The target is a stress-response A/B barrel domain-containing protein from an unclassified member of the Parcubacteria group.

Target sequence: MIIHVALFKWRSEAAPATIEKLINDIRGLKNKIPQIVDIYVGENFSKWAKEYTHAVVVTTRSREDLDAYRAHSDHKPIADLCDSLEADSIGFDFES

Starting minibinder: SVDIRIRSKNPDTRRGIRAVFRIIIRMVRRGSGIDRSVVRALAEVALEVAERDPDGDDAFTEEEVADLRALLQ

Predicted starting complex, target first:
Amino acid sequence: MIIHVALFKWRSEAAPATIEKLINDIRGLKNKIPQIVDIYVGENFSKWAKEYTHAVVVTTRSREDLDAYRAHSDHKPIADLCDSLEADSIGFDFES
Amino acid sequence: SVDIRIRSKNPDTRRGIRAVFRIIIRMVRRGSGIDRSVVRALAEVALEVAERDPDGDDAFTEEEVADLRALLQ
């Protein structure tokens, strides 16, 4: 099992409604990308939210399937939007 | 025991890893439905971070470390 984690700190000018739409589109990828085993999105409501407010966890069966997820045509517009809205992002992958 | 590949725009990756795990702990406590094997794997990574860098303003608290250890049980 491969666990892919992405963590986002959004630009201050990013509209909350745009972020909400993006997060819902991320959740919808499970129905579009067959290599996804599971996808989870977490929101931070505590005093820590001001730095990193959202985390995405994607699980795949293999590194090959993770690479297919990243290269998928439905993933690219979402990744591009994340890049435009984020002030910072942290990604890491590990095997479990 | 965990093989990690890290990508970050911020060179302080330990701060980012702590933020991820604070979010994940809250998701679990809300009953998010995250698979328990995924939760355990994430908790192991967080405990490794806590061990390597126990000091600092954003370091995991003793309570947070206890919560992480409970997730492994």

Every structure and every effect on binding described here is computed, not measured.

## Step 1: A19I+I34M+V45A

With A19I+I34M+V45A, predicted binding is greatly improved over the starting design. In the binder's first helix, A19 meets only target Y52, whereas I19 also reaches L7 and A49, plausibly filling a hydrophobic gap. Loop residue M34 still rests on target Y40, and A45 in the second helix only grazes target F94. The binder shifts, losing backbone hydrogen bonds to target G91 and D93. No substitution can be credited alone, and all three pass into the parent, the design on which the next step builds.

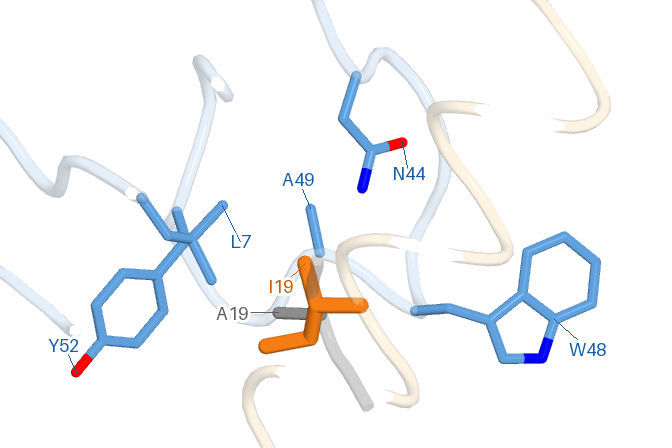
A19I beside target L7, A49 and Y52, with the old side chain in gray, the new one in orange and target residues in blue. In every panel, a dashed line is a polar contact in that particular model; some don't hold up in repeat predictions, and the text doesn't count them.

## Step 2: V20A+R26D

V20A+R26D, both in the first helix, greatly improves predicted binding. Alanine keeps valine's contacts with target L7 and F92 but gives up V5. Binder R26 lies against target F45, while D26 only brushes E43 and F45. Elsewhere, binder V2 gains contact with target F94. Smaller side chains may let the helix settle more comfortably, though the contacts do not establish this. This design becomes the parent.

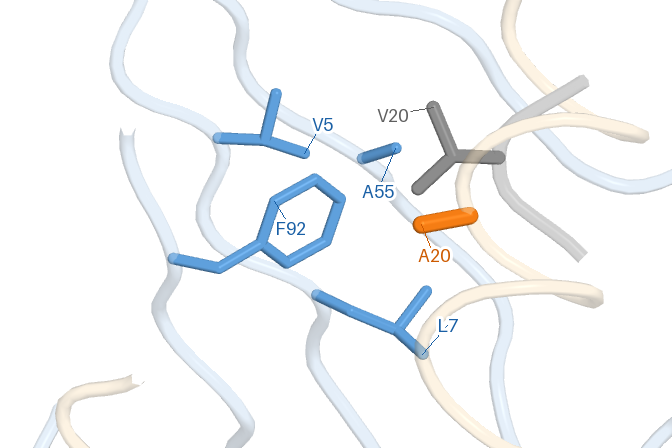
V20A among target V5, L7, A55 and F92.

## Step 3: R15K+R22V+M34S

After R15K+R22V+M34S, predicted binding is sharply reduced, and the parent stays. In the first helix, R15 forms a salt bridge with target E51 that K15 does not reproduce, suggesting that arginine's reach or geometry matters beyond its charge. Binder V22 still touches target W48, but the small, polar S34 nearly lets go of target Y40. The binder also changes position.

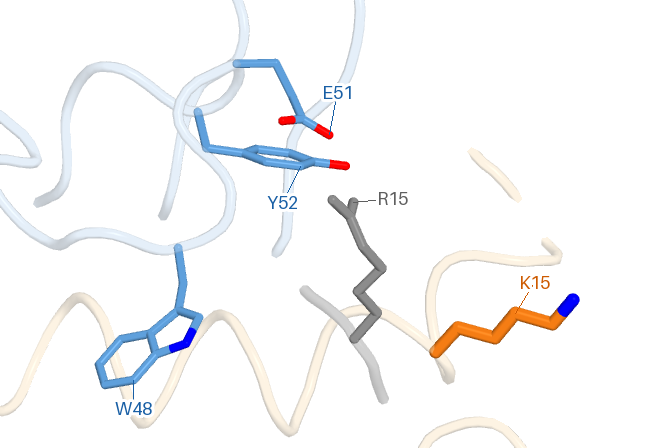
R15K near target W48, E51 and Y52.

## Step 4: S8V+G16V

Predicted binding for S8V+G16V is much reduced, so neither is kept. S8, in the binder's N-terminal loop, sits against target I90, while V8 finds no lasting partner. In the first helix, V16 presses on target I90, which glycine only skims. Added bulk here may displace the loop, where binder R7 loses its salt bridge to target D93.

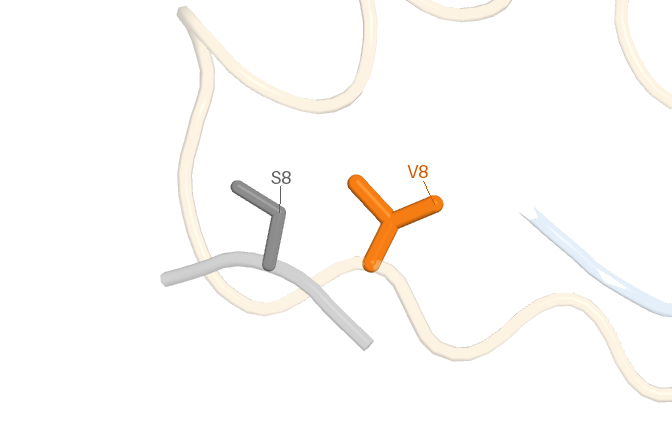
S8V, with the old binder superimposed on the new pose.

## Step 5: D3S+I6R

The loop substitutions D3S+I6R reduce predicted binding and are dropped. S3 makes a backbone hydrogen bond to target D93 that D3 lacks, but binder R5 loses its own bond to that residue. Position 6 has little target contact before or after. Both changes make the loop more positive, which may be unfavorable near target R63 and R70.

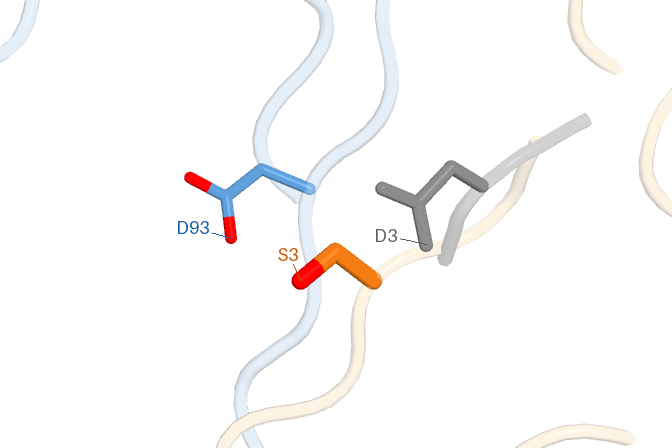
D3S beside target D93, with the old binder overlaid on the new pose.

## Step 6: R22A+A45E+E48R

R22A+A45E+E48R leaves predicted binding reduced, and the parent is retained. Trimming binder R22 removes most of its contact with target W48. Like the parent's alanine, E45 touches target F94, but a carboxylate is probably a poor partner for that nonpolar ring. Binder position 48, in the second helix, makes no persistent contact in either form.

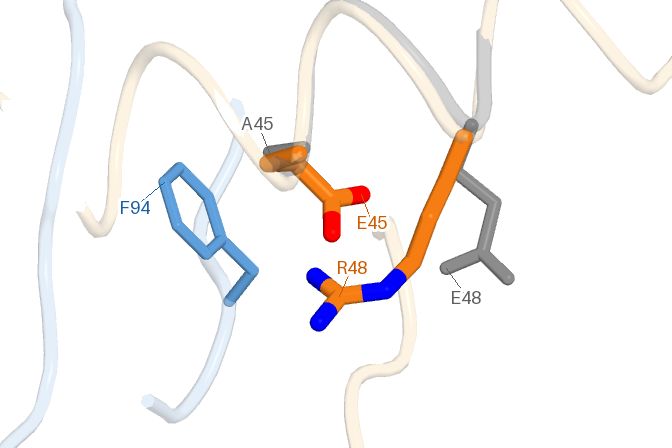
A45E+E48R with target F94.

## Step 7: A20I+M27S

With A20I+M27S in the first helix, predicted binding is strongly reduced. I20 adds target I90 to its contacts with L7 and F92. However, binder M27 spans target strand residues Y40, V41 and G42, and serine holds none of them. Lost hydrophobic coverage, crowding at position 20, or both could be responsible. The pair is discarded.

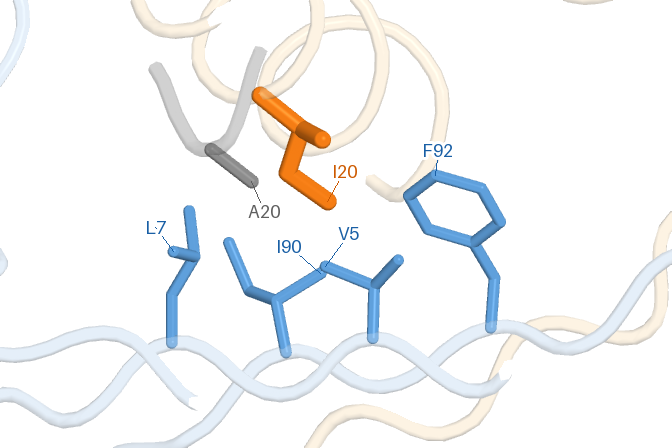
A20I among target V5, L7, I90 and F92.

## Step 8: D35P+E44Q

D35P+E44Q reduces predicted binding and is not carried forward. In the loop between the binder's helices, D35 makes a hydrogen bond involving the backbone with target Y40. Proline merely leans against that tyrosine and also restricts the loop's shape. This seems the likelier cause, since neither E44 nor Q44 in the second helix steadily engages the target.

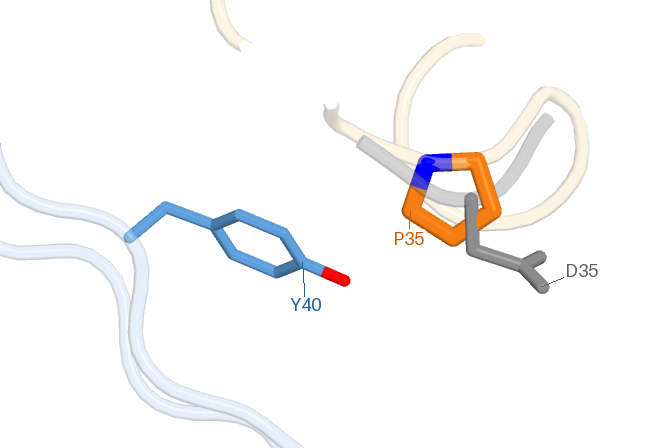
D35P next to target Y40.

## Step 9: R5K+I23L+M34R

For R5K+I23L+M34R, predicted binding is greatly reduced, and the parent stands. K5 keeps a positive charge near target R63. In the first helix, I23 fits against target G42, N44 and A55; leucine keeps N44 but trades the others for L7, W48 and A49. Equal size with different branching can thus mean a different fit. The charged R34 also loses methionine's hold on target Y40.

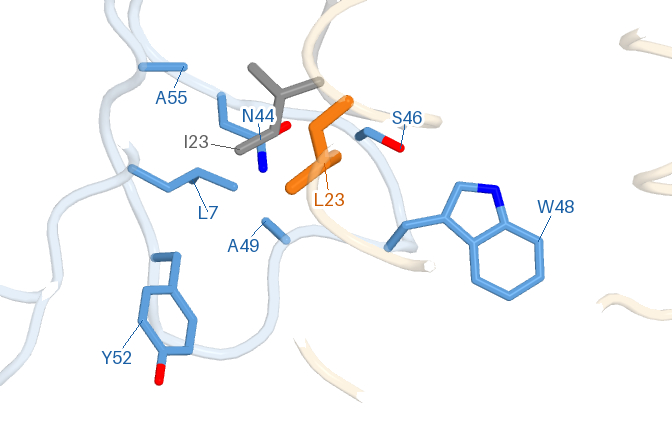
I23L among target L7, N44, W48, A49 and A55.

## Step 10: I6V+R22Q+I23K

I6V+R22Q+I23K brings a large reduction in predicted binding and is set aside. V6 gains contact with target F92, but Q22 leaves target W48. K23 lies against target L7 and N44, abandoning G42 and A55. Placing a charge in this largely nonpolar spot probably carries a cost, because lysine must shed some of its surrounding water.

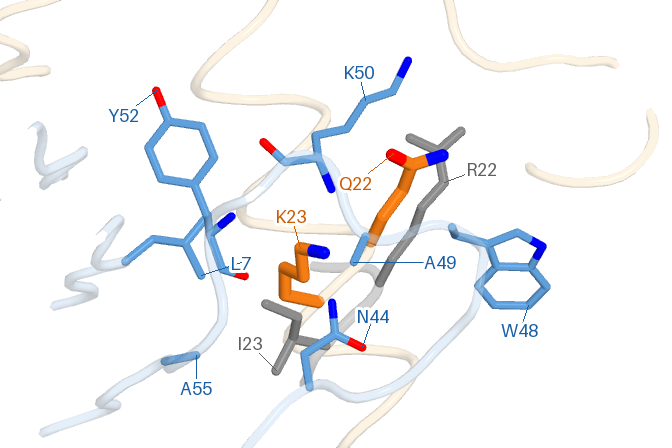
R22Q+I23K near target L7, N44, W48 and A55.

## Step 11: R5Q+N10S+R36P

Predicted binding with R5Q+N10S+R36P is improved. Binder R5 holds a like charge close to target R63; neutral glutamine hydrogen-bonds to that arginine and preserves the backbone bond to target D93. Further along the loop, S10 keeps a hydrogen bond to target D88 and adds contact with I90. Position 36, in the second helix, has no stable target partner either way. Relief of repulsion is a reasonable explanation, though not tested alone. All three enter the parent.

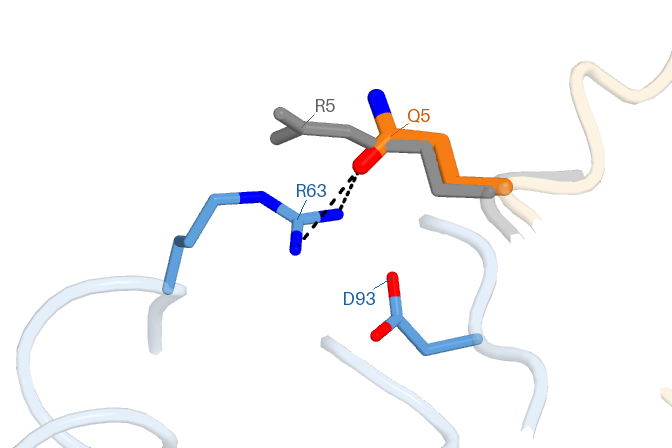
R5Q beside target R63 and D93.

## Step 12: R15H+D35R+L42W

R15H+D35R+L42W greatly reduces predicted binding relative to the new parent, which is kept. R35 adds a salt bridge to target D38, and W42 in the second helix extends leucine's contact with target F94 to I3, V5 and F92. Yet H15 loses the bridge to target E51, and binder Q5 loses its bond to target R63. These losses, or strain from the bulky tryptophan, may outweigh the gains.

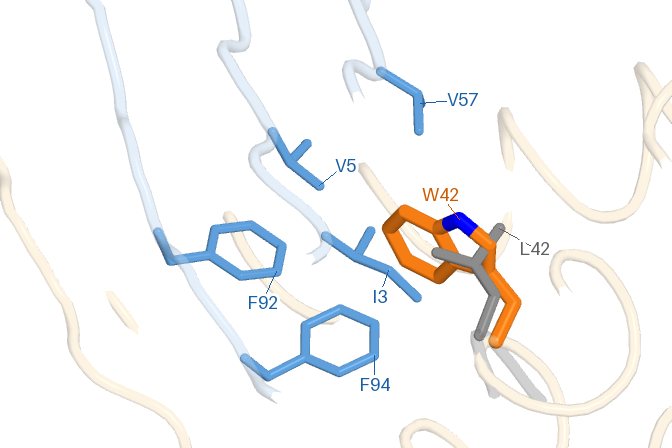
L42W among target I3, V5, F92 and F94.

## Step 13: I23V+I24V+A41F

Under I23V+I24V+A41F, predicted binding is much reduced, and none is adopted. Each valine is one carbon smaller than the isoleucine it replaces. V23 loses target G42, E43 and A55 while gaining L7, and V24 scarcely reaches target V5 and V57, on which I24 rests. F41 in the second helix gains firmer contact with target I3 and S96, apparently without compensating for a looser first helix.

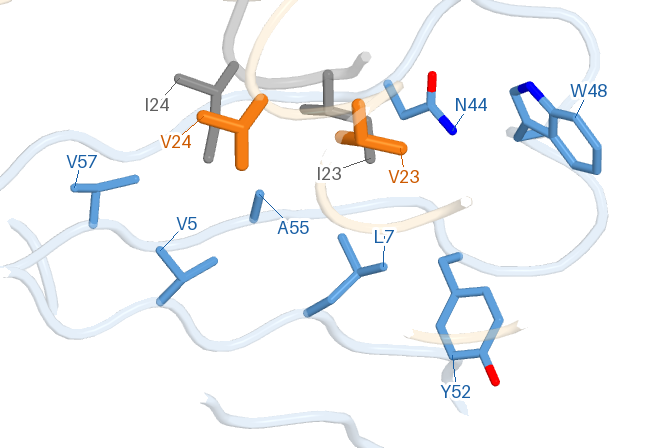
I23V+I24V with target V5, L7, N44, A55 and V57.

## Step 14: I17V+A45K

I17V+A45K reduces predicted binding, leaving the parent in place. V17 in the first helix still meets target F92, and K45 still meets target F94, so their direct contacts do not explain the result. Binder V2 does lose target F94, which may mean that the long, charged lysine disturbs the neighborhood of this ring.

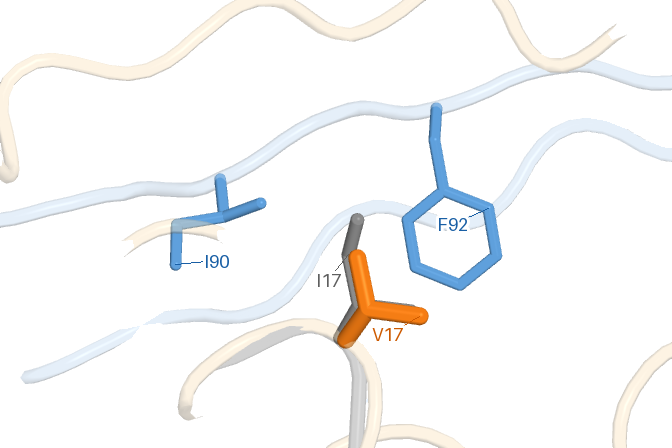
I17V near target I90 and F92.

## Step 15: I4V+G16W+I24L

With I4V+G16W+I24L, predicted binding is sharply reduced, and the set is dropped. Shortening loop residue I4 preserves contact with target F92 but forfeits F94. Likewise, L24 keeps target V5 but loses V57. W16 reaches target Y52 and I90, although so large a ring may crowd a place where glycine allows close approach.

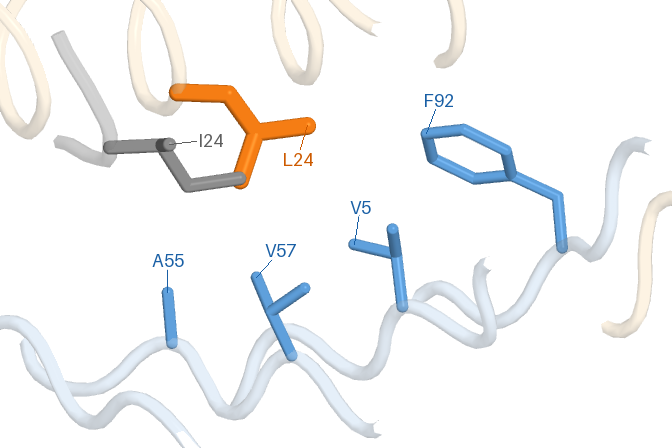
I24L among target V5, A55, V57 and F92.

## Step 16: Q5S+R30H+L42Y

Q5S+R30H+L42Y strongly reduces predicted binding and is not kept. S5 loses glutamine's hydrogen bonds to target R63 and D93, and H30 in the first helix loses arginine's contact with target F45. Y42 adds target F92, but binder I4 comes away from that ring. The pattern suggests a loosened N-terminal loop.

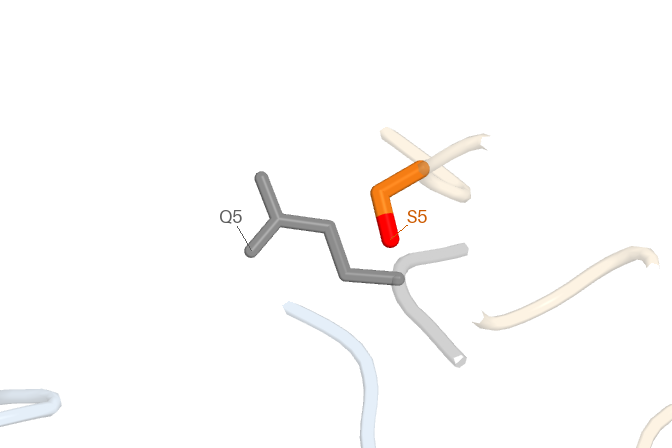
Q5S, with the old binder aligned to the new pose.

## Step 17: R7Y+T13I+L42I

Predicted binding after R7Y+T13I+L42I is reduced, so the parent remains. Y7 keeps the backbone bond to target G91, hydrogen-bonds to target H4 and removes a positive charge near target R63 and R70, but it cannot form arginine's salt bridge with target D93. I13 in the first helix loses a faint contact with target I90, and I42 moves from target F94 to I3. These mixed changes point to no single cause.

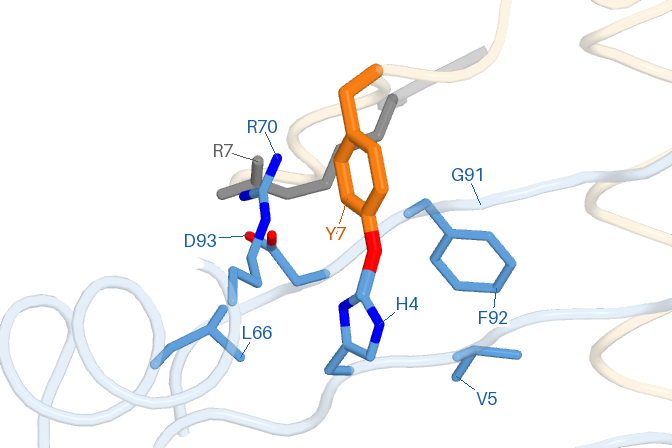
R7Y among target H4, R70, G91, F92 and D93.

## Step 18: D3Q+R15K+G16D

D3Q+R15K+G16D leaves predicted binding greatly reduced and is discarded. Binder position 3 stays at the fringe of target D93 and F94. K15 again fails to bridge to target E51, and D16 sets a charge against hydrophobic target I90, probably an unfavorable pairing. Nearby, binder S8 loses target I90 and binder S10 loses its hydrogen bond to target D88.

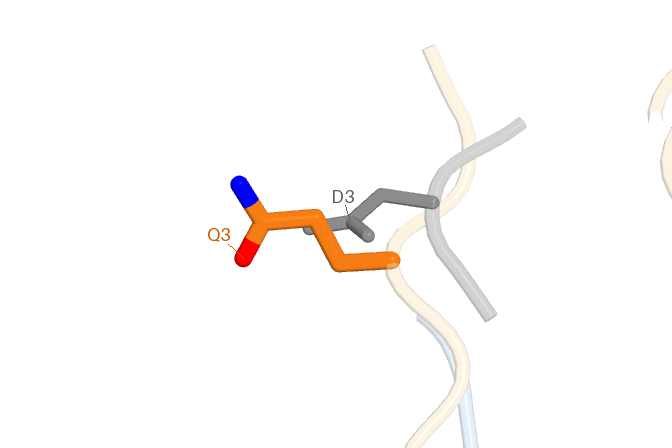
D3Q in the binder.

## What the target wants from a binder

The best design overall comes from step 11. It carries R5Q+N10S+A19I+V20A+R26D+I34M+R36P+V45A, its interface is modelled with confidence, and its predicted binding is greatly improved over the start.

Final sequence: SVDIQIRSKSPDTRRGIRIAFRIIIDMVRRGSGMDPSVVRALAEAALEVAERDPDGDDAFTEEEVADLRALLQ

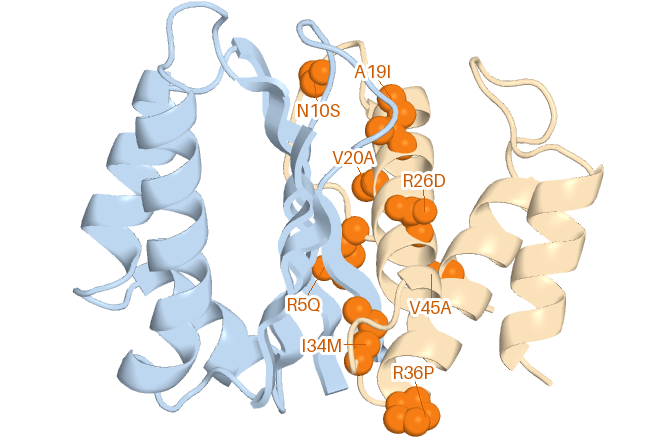
The final complex, with the target in pale blue, the binder in pale orange and side chains that differ from the start as orange spheres.

Because substitutions always come in groups, preferences at single positions are inferences. The predictions favor a closely fitted hydrophobic face on the binder's first helix: I19 against target L7 and Y52, I23 against target G42 and A55, I24 against target V5 and V57, and M27 across target Y40 to G42. Binder I17 and F21 cover target F92, while G16 and A20 stay small. Beyond this helix, M34 and D35 hold target Y40, and the nonpolar V2, I4, L42 and A45 surround target F94.

Around that core, the predictions favor specific polar partners. The binder's N-terminal loop pairs its backbone with target G91 and D93, with neutral Q5 bonding to target R63, R7 bridging to target D93 and S10 bonding to target D88. Binder R15 supplies a salt bridge to target E51 that neither lysine nor histidine maintains.

The predictions argue against shortening or rebranching binder I23 and I24, replacing M27 or M34 with polar residues, enlarging positions 16, 20 or 42, and placing charges at 16, 23 or 45. New contacts at one position often come with losses elsewhere, so each substitution is best judged across the whole interface.